# Designing a Minibinder against a DUF3429 Domain-Containing Protein from Salinivibrio

The target is a DUF3429 domain-containing protein from Salinivibrio, and the binder is a 93-residue minibinder.

Target sequence: MPQPDVRSSSADRTMLNLGYLGLLPFAGALGVSWTGLTVFGLAGEQLFITYSAVILSFLSGVLWGNGLDNPPPTSNRYALVLSNVFALLAWGALVKGATPLSLTVSVLTAGYFLVWLTERWIRYRQQKNDQPAGYQTMRDRLTLSVMAFHALLLFAN

Starting binder sequence: GHHKKESKKLQKAIYTFMIKIADDFQDDTVEDKKDTQKRIKKLKKKIKKAGKNASQEDKDELASLENLDTNMGEAYSDLEVIKAILRAALAAV

The two are predicted to dock like this:
């Protein structure tokens, strides 16, 4: 039997695997951008920023859920307010599209950084959380990877 | 694009602001890590002094503080990588 502290549930393992697989569409869209191909009638950079906005909206929802799990009165309000700000920022990125691309990419990069920082800030100021094993490592790696992909898109365009 | 002076200024401000926030968070983390290490040291002394009478509550608190100390170190290191990415993006805009 594995040690109890290294065992994770099937759902936790699925969550971690799906989290890391979420990087594939970023890499794919960047590849489409580099090759000059179109997919669904979209250039690679449009695929990139639309997927990025969707994932940022998803992460804002995770922050919303984390806010509900914390002790209720004060940190709930900040987490809930900030999660809505990030979702609106993602919607704004969809509205702007690639006009200009570099501004939209910069705003999205800020969104991913600030969501990650908000999550870390909340955890430092809260009691111990019930996070699945490996969750924080996944979030760290995803944030670094996604921010690097956004920087690469800037250099490529 | 790159030809719009006001958009370029805004983009540069975005990255500069993020780098400053990362620096400030790292400074706070260094201070909080020092405080956490002092609490770890005091708690280790308390547990050693109590010997076999040491409470499970104190042992659990020590484990929690050591985990927090590790997590703060990891956040600091991640922010170094993030700042490198932000500086690269700043150079590209």
């Amino acid at each position: 039997m594995p040690q109890p502290d290294v065992r994770s549930s099937s759902a936790d393992r699925t969550m971690l695997n799906l989290g890391y697989l979420g990087l594939l569409p970023f890499a794919g869209a960047l590849g489409v951008s580099w090759t000059g191909l179109t997919v669904f009638g979209l250039a690679g950079e449009q695929l990139f920023i639309t997927y990025s906005a969707v994932i940022l909206s998803f992460l804002s929802g995770v922050l919303w859920g984390n806010g509900l799990d914390n002790p209720p009165p004060t940190s709930n309000r900040y987490a809930l307010v900030l999660s809505n700000v990030f979702a609106l920022l993602a919607w704004g990125a969809l509205v702007k599209g690639a006009t200009p691309l570099s501004l939209t990419v910069s705003v999205l990069t800020a969104g991913y950084f600030l969501v990650w920082l908000t999550e870390r800030w909340i955890r430092y100021r809260q009691q111990k959380n019930d996070q699945p094993a490996g969750y924080q490592t996944m979030r760290d790696r995803l944030t670094l990877s996604v921010m690097a992909f956004h920087a690469l898109l800037l250099f490529a365009n | 694009g790159h030809h719009k002076k006001e958009s370029k200024k805004l983009q540069k401000a975005i990255y500069t602001f993020m780098i400053k926030i990362a620096d400030d968070f790292q400074d706070d983390t260094v201070e909080d890590k020092k405080d956490t290490q002092k609490r770890i040291k005091k708690l280790k002394k308390k547990i050693k002094k109590a010997g076999k009478n040491a409470s499970q509550e104190d042992k659990d608190e020590l484990a929690s503080l050591e985990n927090l100390d590790t997590n703060m170190g990891e956040a600091y290191s991640d922010l170094e990588v993030i700042k490198a990415i932000l500086r690269a993006a700043l150079a590209a805009v």

Every structure and every effect described here was computed by a structure prediction model; no one has measured binding.

## Trial 1: Gln11Ala

The starting design is the first incumbent, and the first mutation is Gln11Ala, in the binder's helix 1. The mutant ranks higher and becomes the new incumbent, so Ala11 is carried forward. Gln11 hydrogen-bonds to the target's Ser102 and packs against Ser102 and Leu103. Ala11 keeps only the packing on Ser102. Nearby, the binder's Tyr15 gives up a hydrogen bond to Ser106 but gains contact with Leu154, and Ser7 now reaches Pro100. A plausible reason is that a small, nonpolar side chain is easier to bury here than a polar one, even at the price of a hydrogen bond.

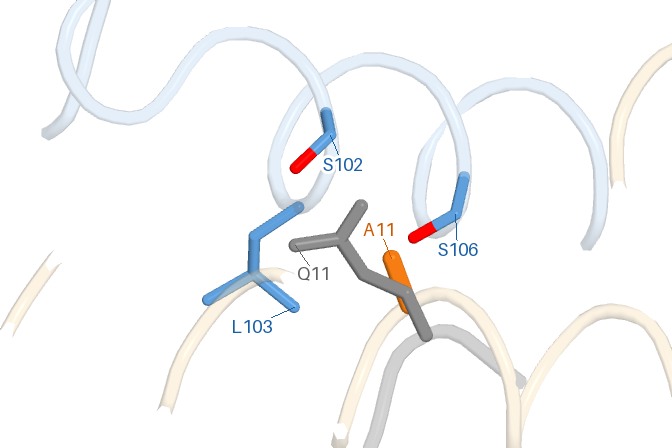
Gln11Ala near target residues Ser102, Leu103 and Ser106, with the old side chain in gray, the new one in orange and the target in blue. The close-ups each come from a single predicted structure, whose polar contacts are dashed; the text goes by what most predictions agree on, which may be fewer bonds.

## Trial 2: Ile14Ser, Tyr15His, Ala89Tyr and Val93Leu

Four mutations are made together: Ile14Ser and Tyr15His in helix 1, Ala89Tyr in helix 2 and Val93Leu at the C-terminal end. Predicted binding is far weaker, and the incumbent stays. In the incumbent, Ile14 packs on Ser106, Tyr15 on Ser106, Thr109 and Leu154, Ala89 on Ala151, and Val93 on Ser102. The model places none of the four replacements reliably, so there are no new contacts to interpret. Tyrosine is much bulkier than alanine and may not fit beside Ala151, but the trial cannot say which mutation does the damage.

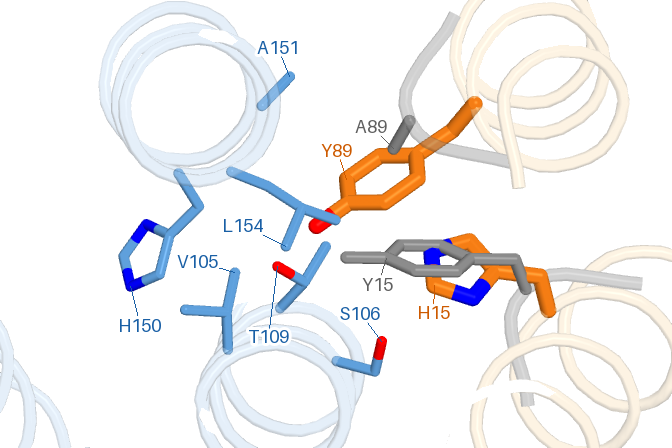
Ala89Tyr and Tyr15His, with target residues Val105, Ser106, Thr109, His150, Ala151 and Leu154.

## Trial 3: Ser7Ile, Glu74Gln, Ile85Val and Ala92Leu

This trial combines Ser7Ile in helix 1 with Glu74Gln, Ile85Val and Ala92Leu in helix 2. The combination scores far below the incumbent, which is retained. Ser7 touches Pro100 and Leu103, while Ile7 keeps only Pro100. Glu74 lies close to the target's Asp140, a pairing of like charges; neutral Gln74 removes it and makes only slight contact with Arg120. Val85 still packs on Met147 but loses Ala148, and Leu92 keeps its neighbors Leu154 and Phe155. Contacts made by the unmutated Ala11, Ile82 and Ala89 also disappear. Valine is smaller than isoleucine and may fill its site less well, though the drop cannot be pinned on any single change.

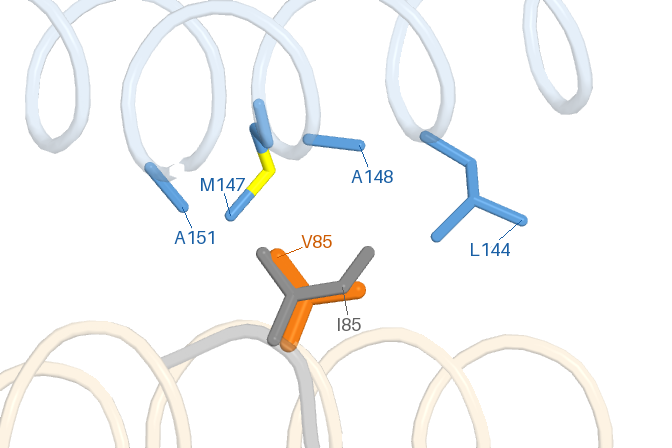
Ile85Val, with target residues Leu144, Met147, Ala148 and Ala151.

## Trial 4: Tyr15Leu

Tyr15Leu is tested alone, in the middle of helix 1's contact surface. It ranks far lower, and Tyr15 stays in the incumbent. Tyr15 packs against the target's Ser106, Thr109 and Leu154. Leu15 has no position the model is confident of, so the replacement contacts are unknown. Because this is a single mutation, the predicted loss belongs to position 15. Leucine is nonpolar but lacks an aromatic ring, which suggests that greasiness alone is not enough here.

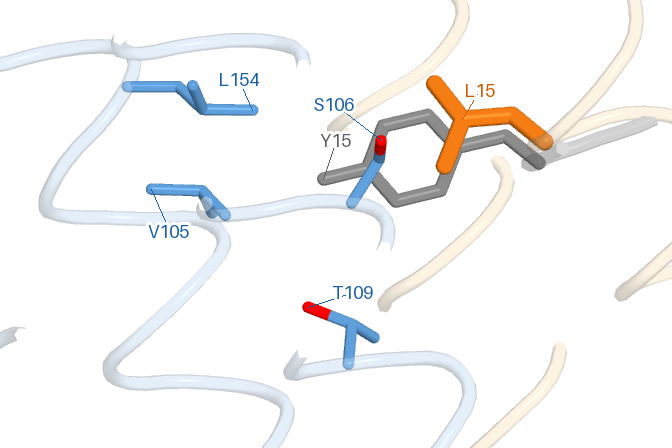
Tyr15Leu, laid onto the earlier design's pose, with target residues Val105, Ser106, Thr109 and Leu154.

## Trial 5: Ser7Ala

Ser7Ala changes a residue near the start of helix 1. The score is essentially unchanged, and the incumbent keeps Ser7. Both serine and alanine pack on the target's Pro100 and Leu103. The mutation removes a hydroxyl group that makes no hydrogen bond to the target in the model, which probably explains why so little changes.

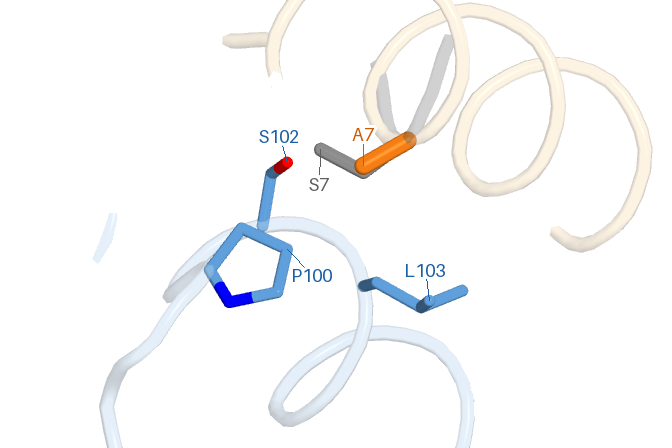
Ser7Ala, with target residues Pro100, Ser102 and Leu103.

## Trial 6: Ser7Trp, Lys8Leu, Met18His and Ile82Met

Three helix 1 mutations, Ser7Trp, Lys8Leu and Met18His, are joined by Ile82Met in helix 2. The modelled interface deteriorates badly, and none of the four is kept. Before the change, Ser7 packs on Pro100 and Leu103, and Lys8 makes only marginal contact with Ser102. Met18 lies against Thr109, Ala110 and Phe113, while Ile82 sits among Phe113, Trp116, Leu144 and Met147. None of the new side chains is placed with confidence. Histidine is more polar than methionine and may suit the surroundings of Phe113 poorly, but the four effects cannot be separated.

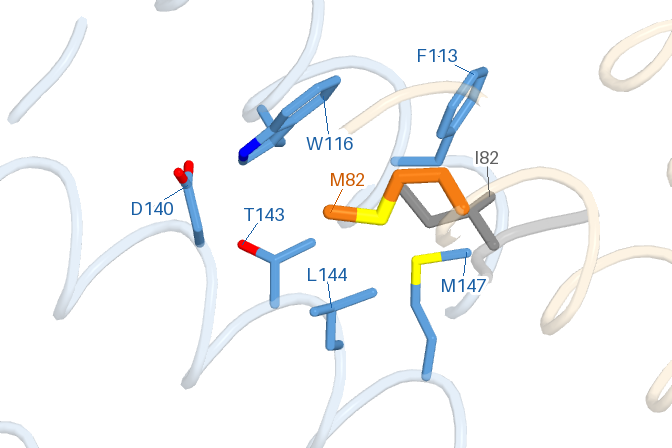
Ile82Met, with target residues Phe113, Trp116, Asp140, Thr143, Leu144 and Met147.

## Trial 7: Ala88Glu

Ala88Glu puts a negative charge near the end of helix 2. It scores level with the incumbent, which remains in place. Ala88 makes only a glancing contact with the target's Phe155, and so does Glu88. With so little contact on either side of the change, the position can probably accept a charged residue without much consequence.

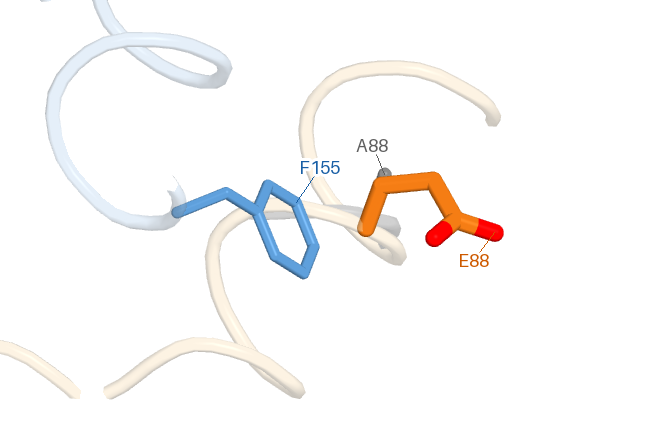
Ala88Glu, with target residue Phe155.

## Trial 8: Phe25Tyr

Phe25Tyr adds a hydroxyl group to an aromatic residue in helix 1. Predicted binding is about the same, so Phe25 stays. Phe25 packs on the target's Leu117 and Trp121; Tyr25 keeps Leu117 but not Trp121. The binder's Met72 also loses its contact with Tyr124. The two side chains are similar in size and both aromatic, which may be why the lost contacts cost so little.

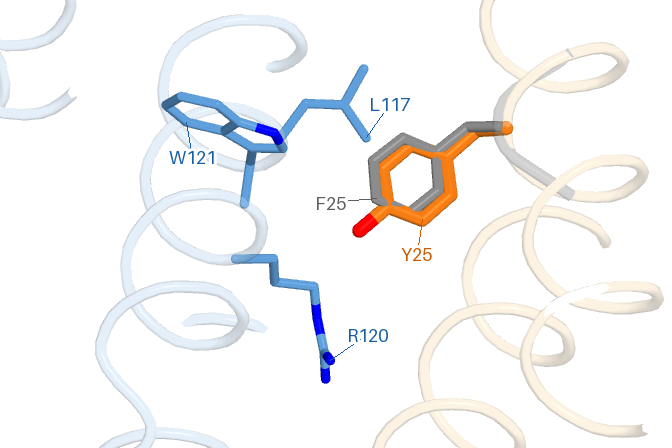
Phe25Tyr, with target residues Leu117, Arg120 and Trp121.

## Trial 9: Ala22Ile, Ala75Thr, Ala88Met and Val93Thr

Ala22Ile in helix 1 is combined with Ala75Thr and Ala88Met in helix 2 and Val93Thr at the C-terminal end. The set is far inferior by the score, and the incumbent is unchanged. Some individual contacts look favorable: Thr75 hydrogen-bonds to the target's Arg120, and Met88 packs more fully on Phe155. Ile22 stays against Phe113, as Ala22 does, but neighboring Ile21 loses its contact with that residue. Val93 packs on Ser102, whereas Thr93 makes only faint contact with Ser102 and Leu154. The larger Ile22 may crowd the area around Phe113, but this remains a guess while four mutations are mixed.

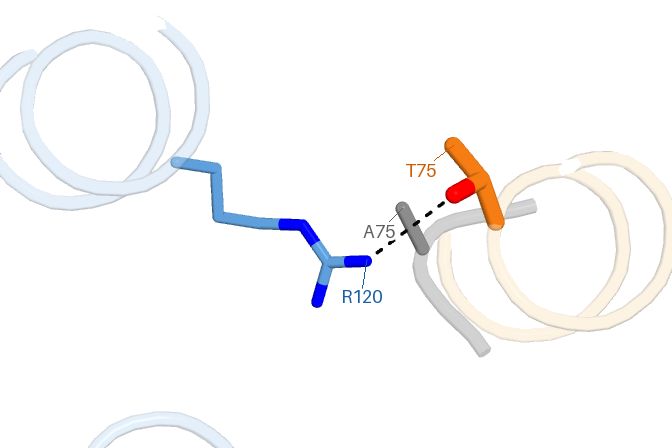
Ala75Thr, with target residue Arg120.

## Trial 10: Ala75Met

Ala75Met tests a long, nonpolar side chain in helix 2. It ranks about equal to the incumbent, which keeps Ala75. Alanine and methionine both pack on the target's Arg120. With Met75, the backbone hydrogen bond from the binder's Asn71 to Arg120 is lost, as is the packing of Asp78 on Asp140. Methionine adds bulk but no charge to attract the positive Arg120, a likely reason that it brings no advantage.

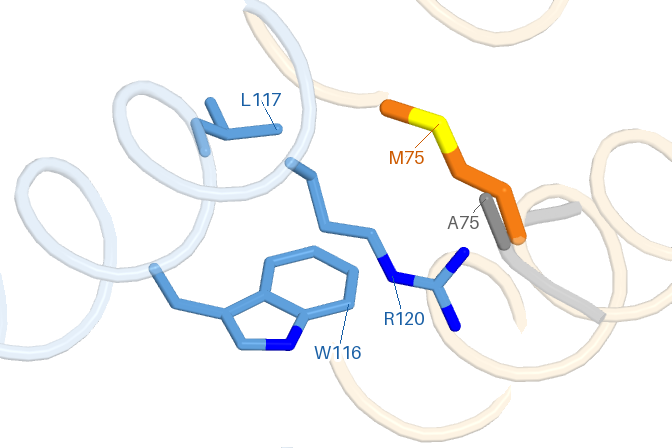
Ala75Met, with target residues Trp116, Leu117 and Arg120.

## Trial 11: Lys8Asp, Leu10Ala, Phe25Tyr and Ala88Leu

Lys8Asp, Leu10Ala and Phe25Tyr alter helix 1, and Ala88Leu alters helix 2. Together they leave the score nearly where it was, and the incumbent is kept. Asp8 gains a hydrogen bond to the target's Ser102, and Leu88 packs on Phe155 where Ala88 only grazes it. Against that, Ala10 loses most of Leu10's packing on Leu103, and Tyr25 again gives up Trp121. The binder's Asp78 also loses its salt bridge to Arg120. Gains and losses may roughly cancel, but the trial does not show how much each contributes.

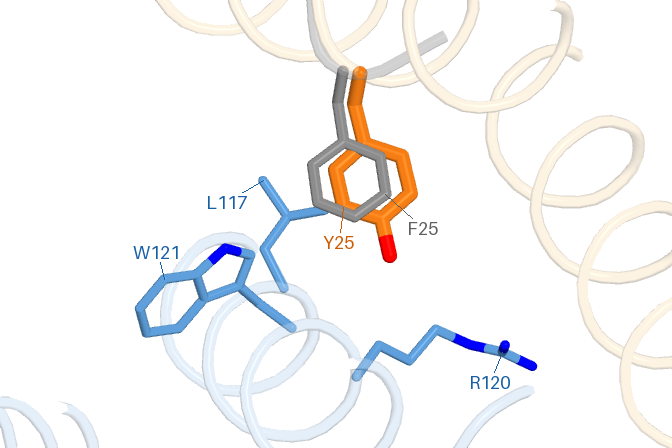
Phe25Tyr, in the trial that also carries Lys8Asp, Leu10Ala and Ala88Leu, with target residues Leu117, Arg120 and Trp121.

## Trial 12: Met72Ala

Met72Ala shortens a helix 2 side chain. The predicted effect is negligible, and Met72 remains in the incumbent. Met72 packs on the target's Tyr124, while Ala72 has no lasting contact with the target. The salt bridge between the binder's Asp78 and Arg120 also disappears from the model. The packing on Tyr124 therefore seems to contribute little to the score.

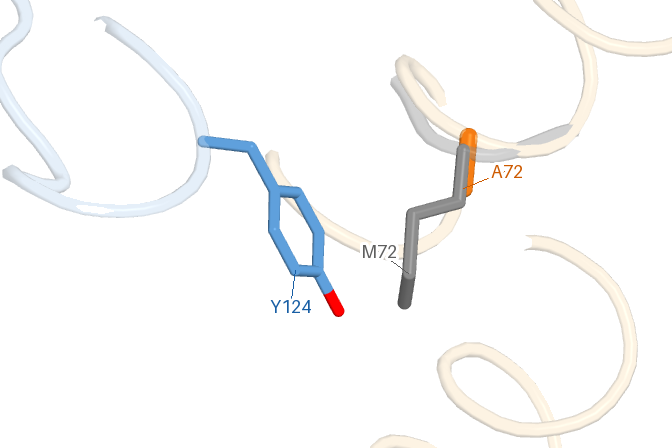
Met72Ala, with target residue Tyr124.

## Trial 13: Ala11Gln, Phe17Met, Glu61Leu and Ala75Gln

Ala11Gln, which restores the starting residue, is combined with Phe17Met, Glu61Leu and Ala75Gln. The group ranks lower than the incumbent, so Ala11 and the other three residues stay. Gln11 regains its hydrogen bond to the target's Ser102 and packs on Ser102, Leu103 and Ser106. Gln75 hydrogen-bonds to Arg120. Positions 17 and 61 have no steady contact with the target before or after. More hydrogen bonds thus accompany a poorer score. The cost of burying a polar side chain at position 11 may contribute, as the first trial suggests, but the other mutations could also be responsible.

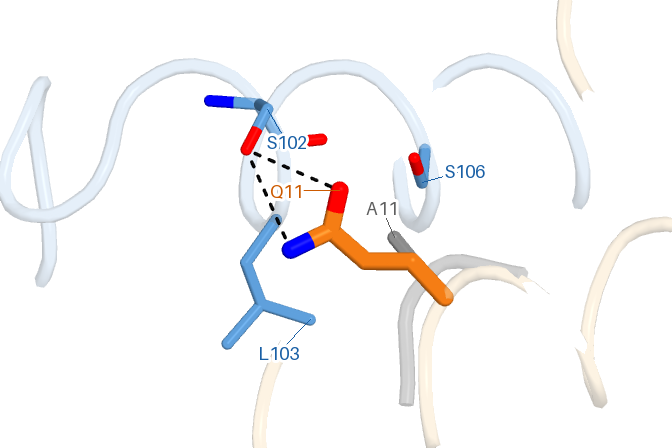
Ala11Gln, with target residues Ser102, Leu103 and Ser106.

## Trial 14: Thr36Val, Ser64Ile, Ala75Asp and Asp78Asn

Thr36Val in helix 1 is joined by Ser64Ile, Ala75Asp and Asp78Asn in helix 2. The modelled interface improves, and all four mutations enter the new incumbent alongside Ala11. Val36 does not touch the target, and Ile64 only brushes Gln127. The main changes are at the other two positions. Ala75 merely packs on Arg120, whereas Asp75 forms a salt bridge with it, hydrogen-bonds to Tyr124 and packs on Trp116. Asp78 has a salt bridge to Arg120 but lies close to the like-charged Asp140; neutral Asn78 gives up the former and hydrogen-bonds to Asp140. Moving the negative charge to position 75 may suit both target residues better, although Asp75 is itself near Asp140 and the four contributions are not separated.

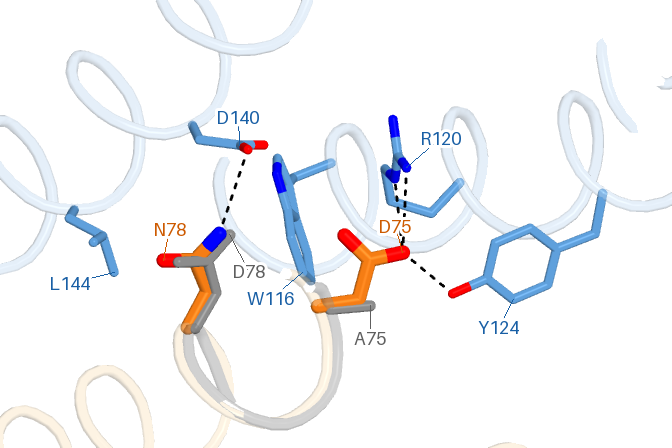
Asp78Asn and Ala75Asp, with target residues Trp116, Arg120, Tyr124, Asp140 and Leu144.

## Trial 15: Leu68Trp, Asn78Ile, Ile82Trp and Leu86Met

Four helix 2 mutations are combined: Leu68Trp, Asn78Ile, Ile82Trp and Leu86Met. Predicted binding is far weaker, and the incumbent stands. Contact is not lacking. Trp68 still packs on the target's Tyr124, Ile78 adds Leu144, Trp82 adds Thr143 and Met86 adds Phe113. What goes missing is the hydrogen bond from Asn78 to Asp140, along with Phe25's packing on Tyr124. Isoleucine's nonpolar side chain cannot replace that hydrogen bond, which may be part of the problem; the contacts do not otherwise explain so large a drop.

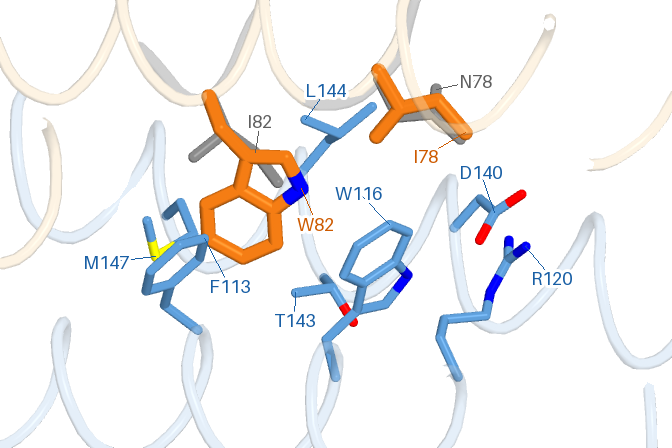
Ile82Trp and Asn78Ile, with target residues Phe113, Trp116, Arg120, Asp140, Thr143, Leu144 and Met147.

## Trial 16: Leu79Asp

Leu79Asp introduces a charge in the part of helix 2 that faces the target's aromatic residues. The mutant scores below the incumbent, which keeps Leu79. Leu79 packs on Phe113 and Trp116. Asp79 loses both contacts and forms a salt bridge with Arg120 instead, while Asp75 gains one with Arg123. Contacts from Ala22 to Phe113 and from Asp75 to Trp116 are also lost. A charged side chain is probably a poor substitute for a nonpolar one beside these aromatic rings, even with new salt bridges.

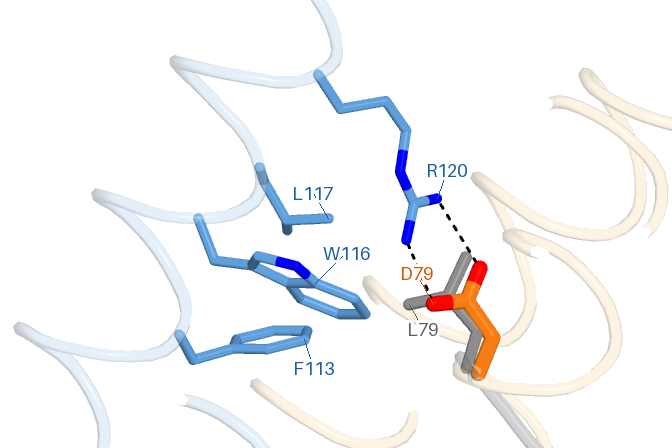
Leu79Asp, with target residues Phe113, Trp116, Leu117 and Arg120.

## The final design

The overall best is the design from trial 14. It differs from the start by Gln11Ala, Thr36Val, Ser64Ile, Ala75Asp and Asp78Asn, and is predicted to bind far more strongly.

Final binder sequence: GHHKKESKKLAKAIYTFMIKIADDFQDDTVEDKKDVQKRIKKLKKKIKKAGKNASQEDKDELAILENLDTNMGEDYSNLEVIKAILRAALAAV

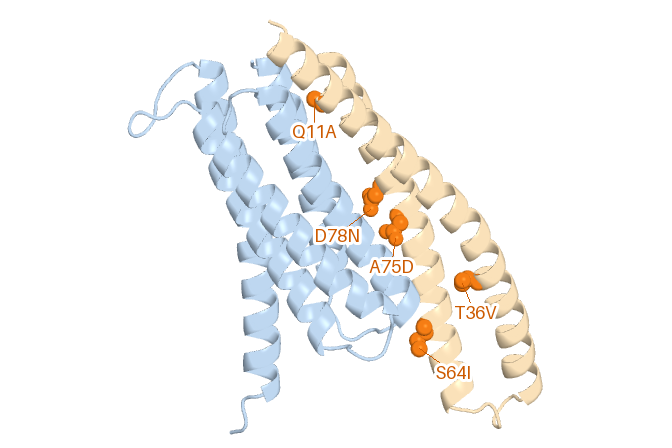
The whole final complex, with the target in pale blue, the binder in pale orange and the side chains that differ from the start as orange spheres.

## What this target wants from a binder

The predictions favor two binder helices that lay nonpolar side chains along the target's helices. In helix 1, position 15 has the clearest requirement: tyrosine is favored against Ser106, Thr109 and Leu154, and leucine alone costs a great deal. Position 11 favors small alanine over glutamine, even though glutamine can hydrogen-bond to Ser102. Position 25 accepts either phenylalanine or tyrosine.

In helix 2, position 79 favors a nonpolar residue such as leucine against Phe113 and Trp116, and aspartate there is predicted to weaken binding. Ile82 sits in similar surroundings; methionine and tryptophan appear there only in combinations that score far lower, so keeping isoleucine is the cautious choice. Near Arg120 and Asp140, the favored pairing is aspartate at 75 and asparagine at 78, though its benefit was seen only alongside two other mutations.

Positions 7, 72 and 88 look forgiving, since Ser7Ala, Met72Ala and Ala88Glu each change little on their own. Larger residues at position 7 appear only in groups that fare badly, so that tolerance may not extend to bulk.

The predictions advise against placing a charge beside Phe113 and Trp116, or trading away Tyr15. They also caution against judging a mutation by its contacts alone: an added hydrogen bond, salt bridge or larger packing surface often came with a score that was no better, or worse.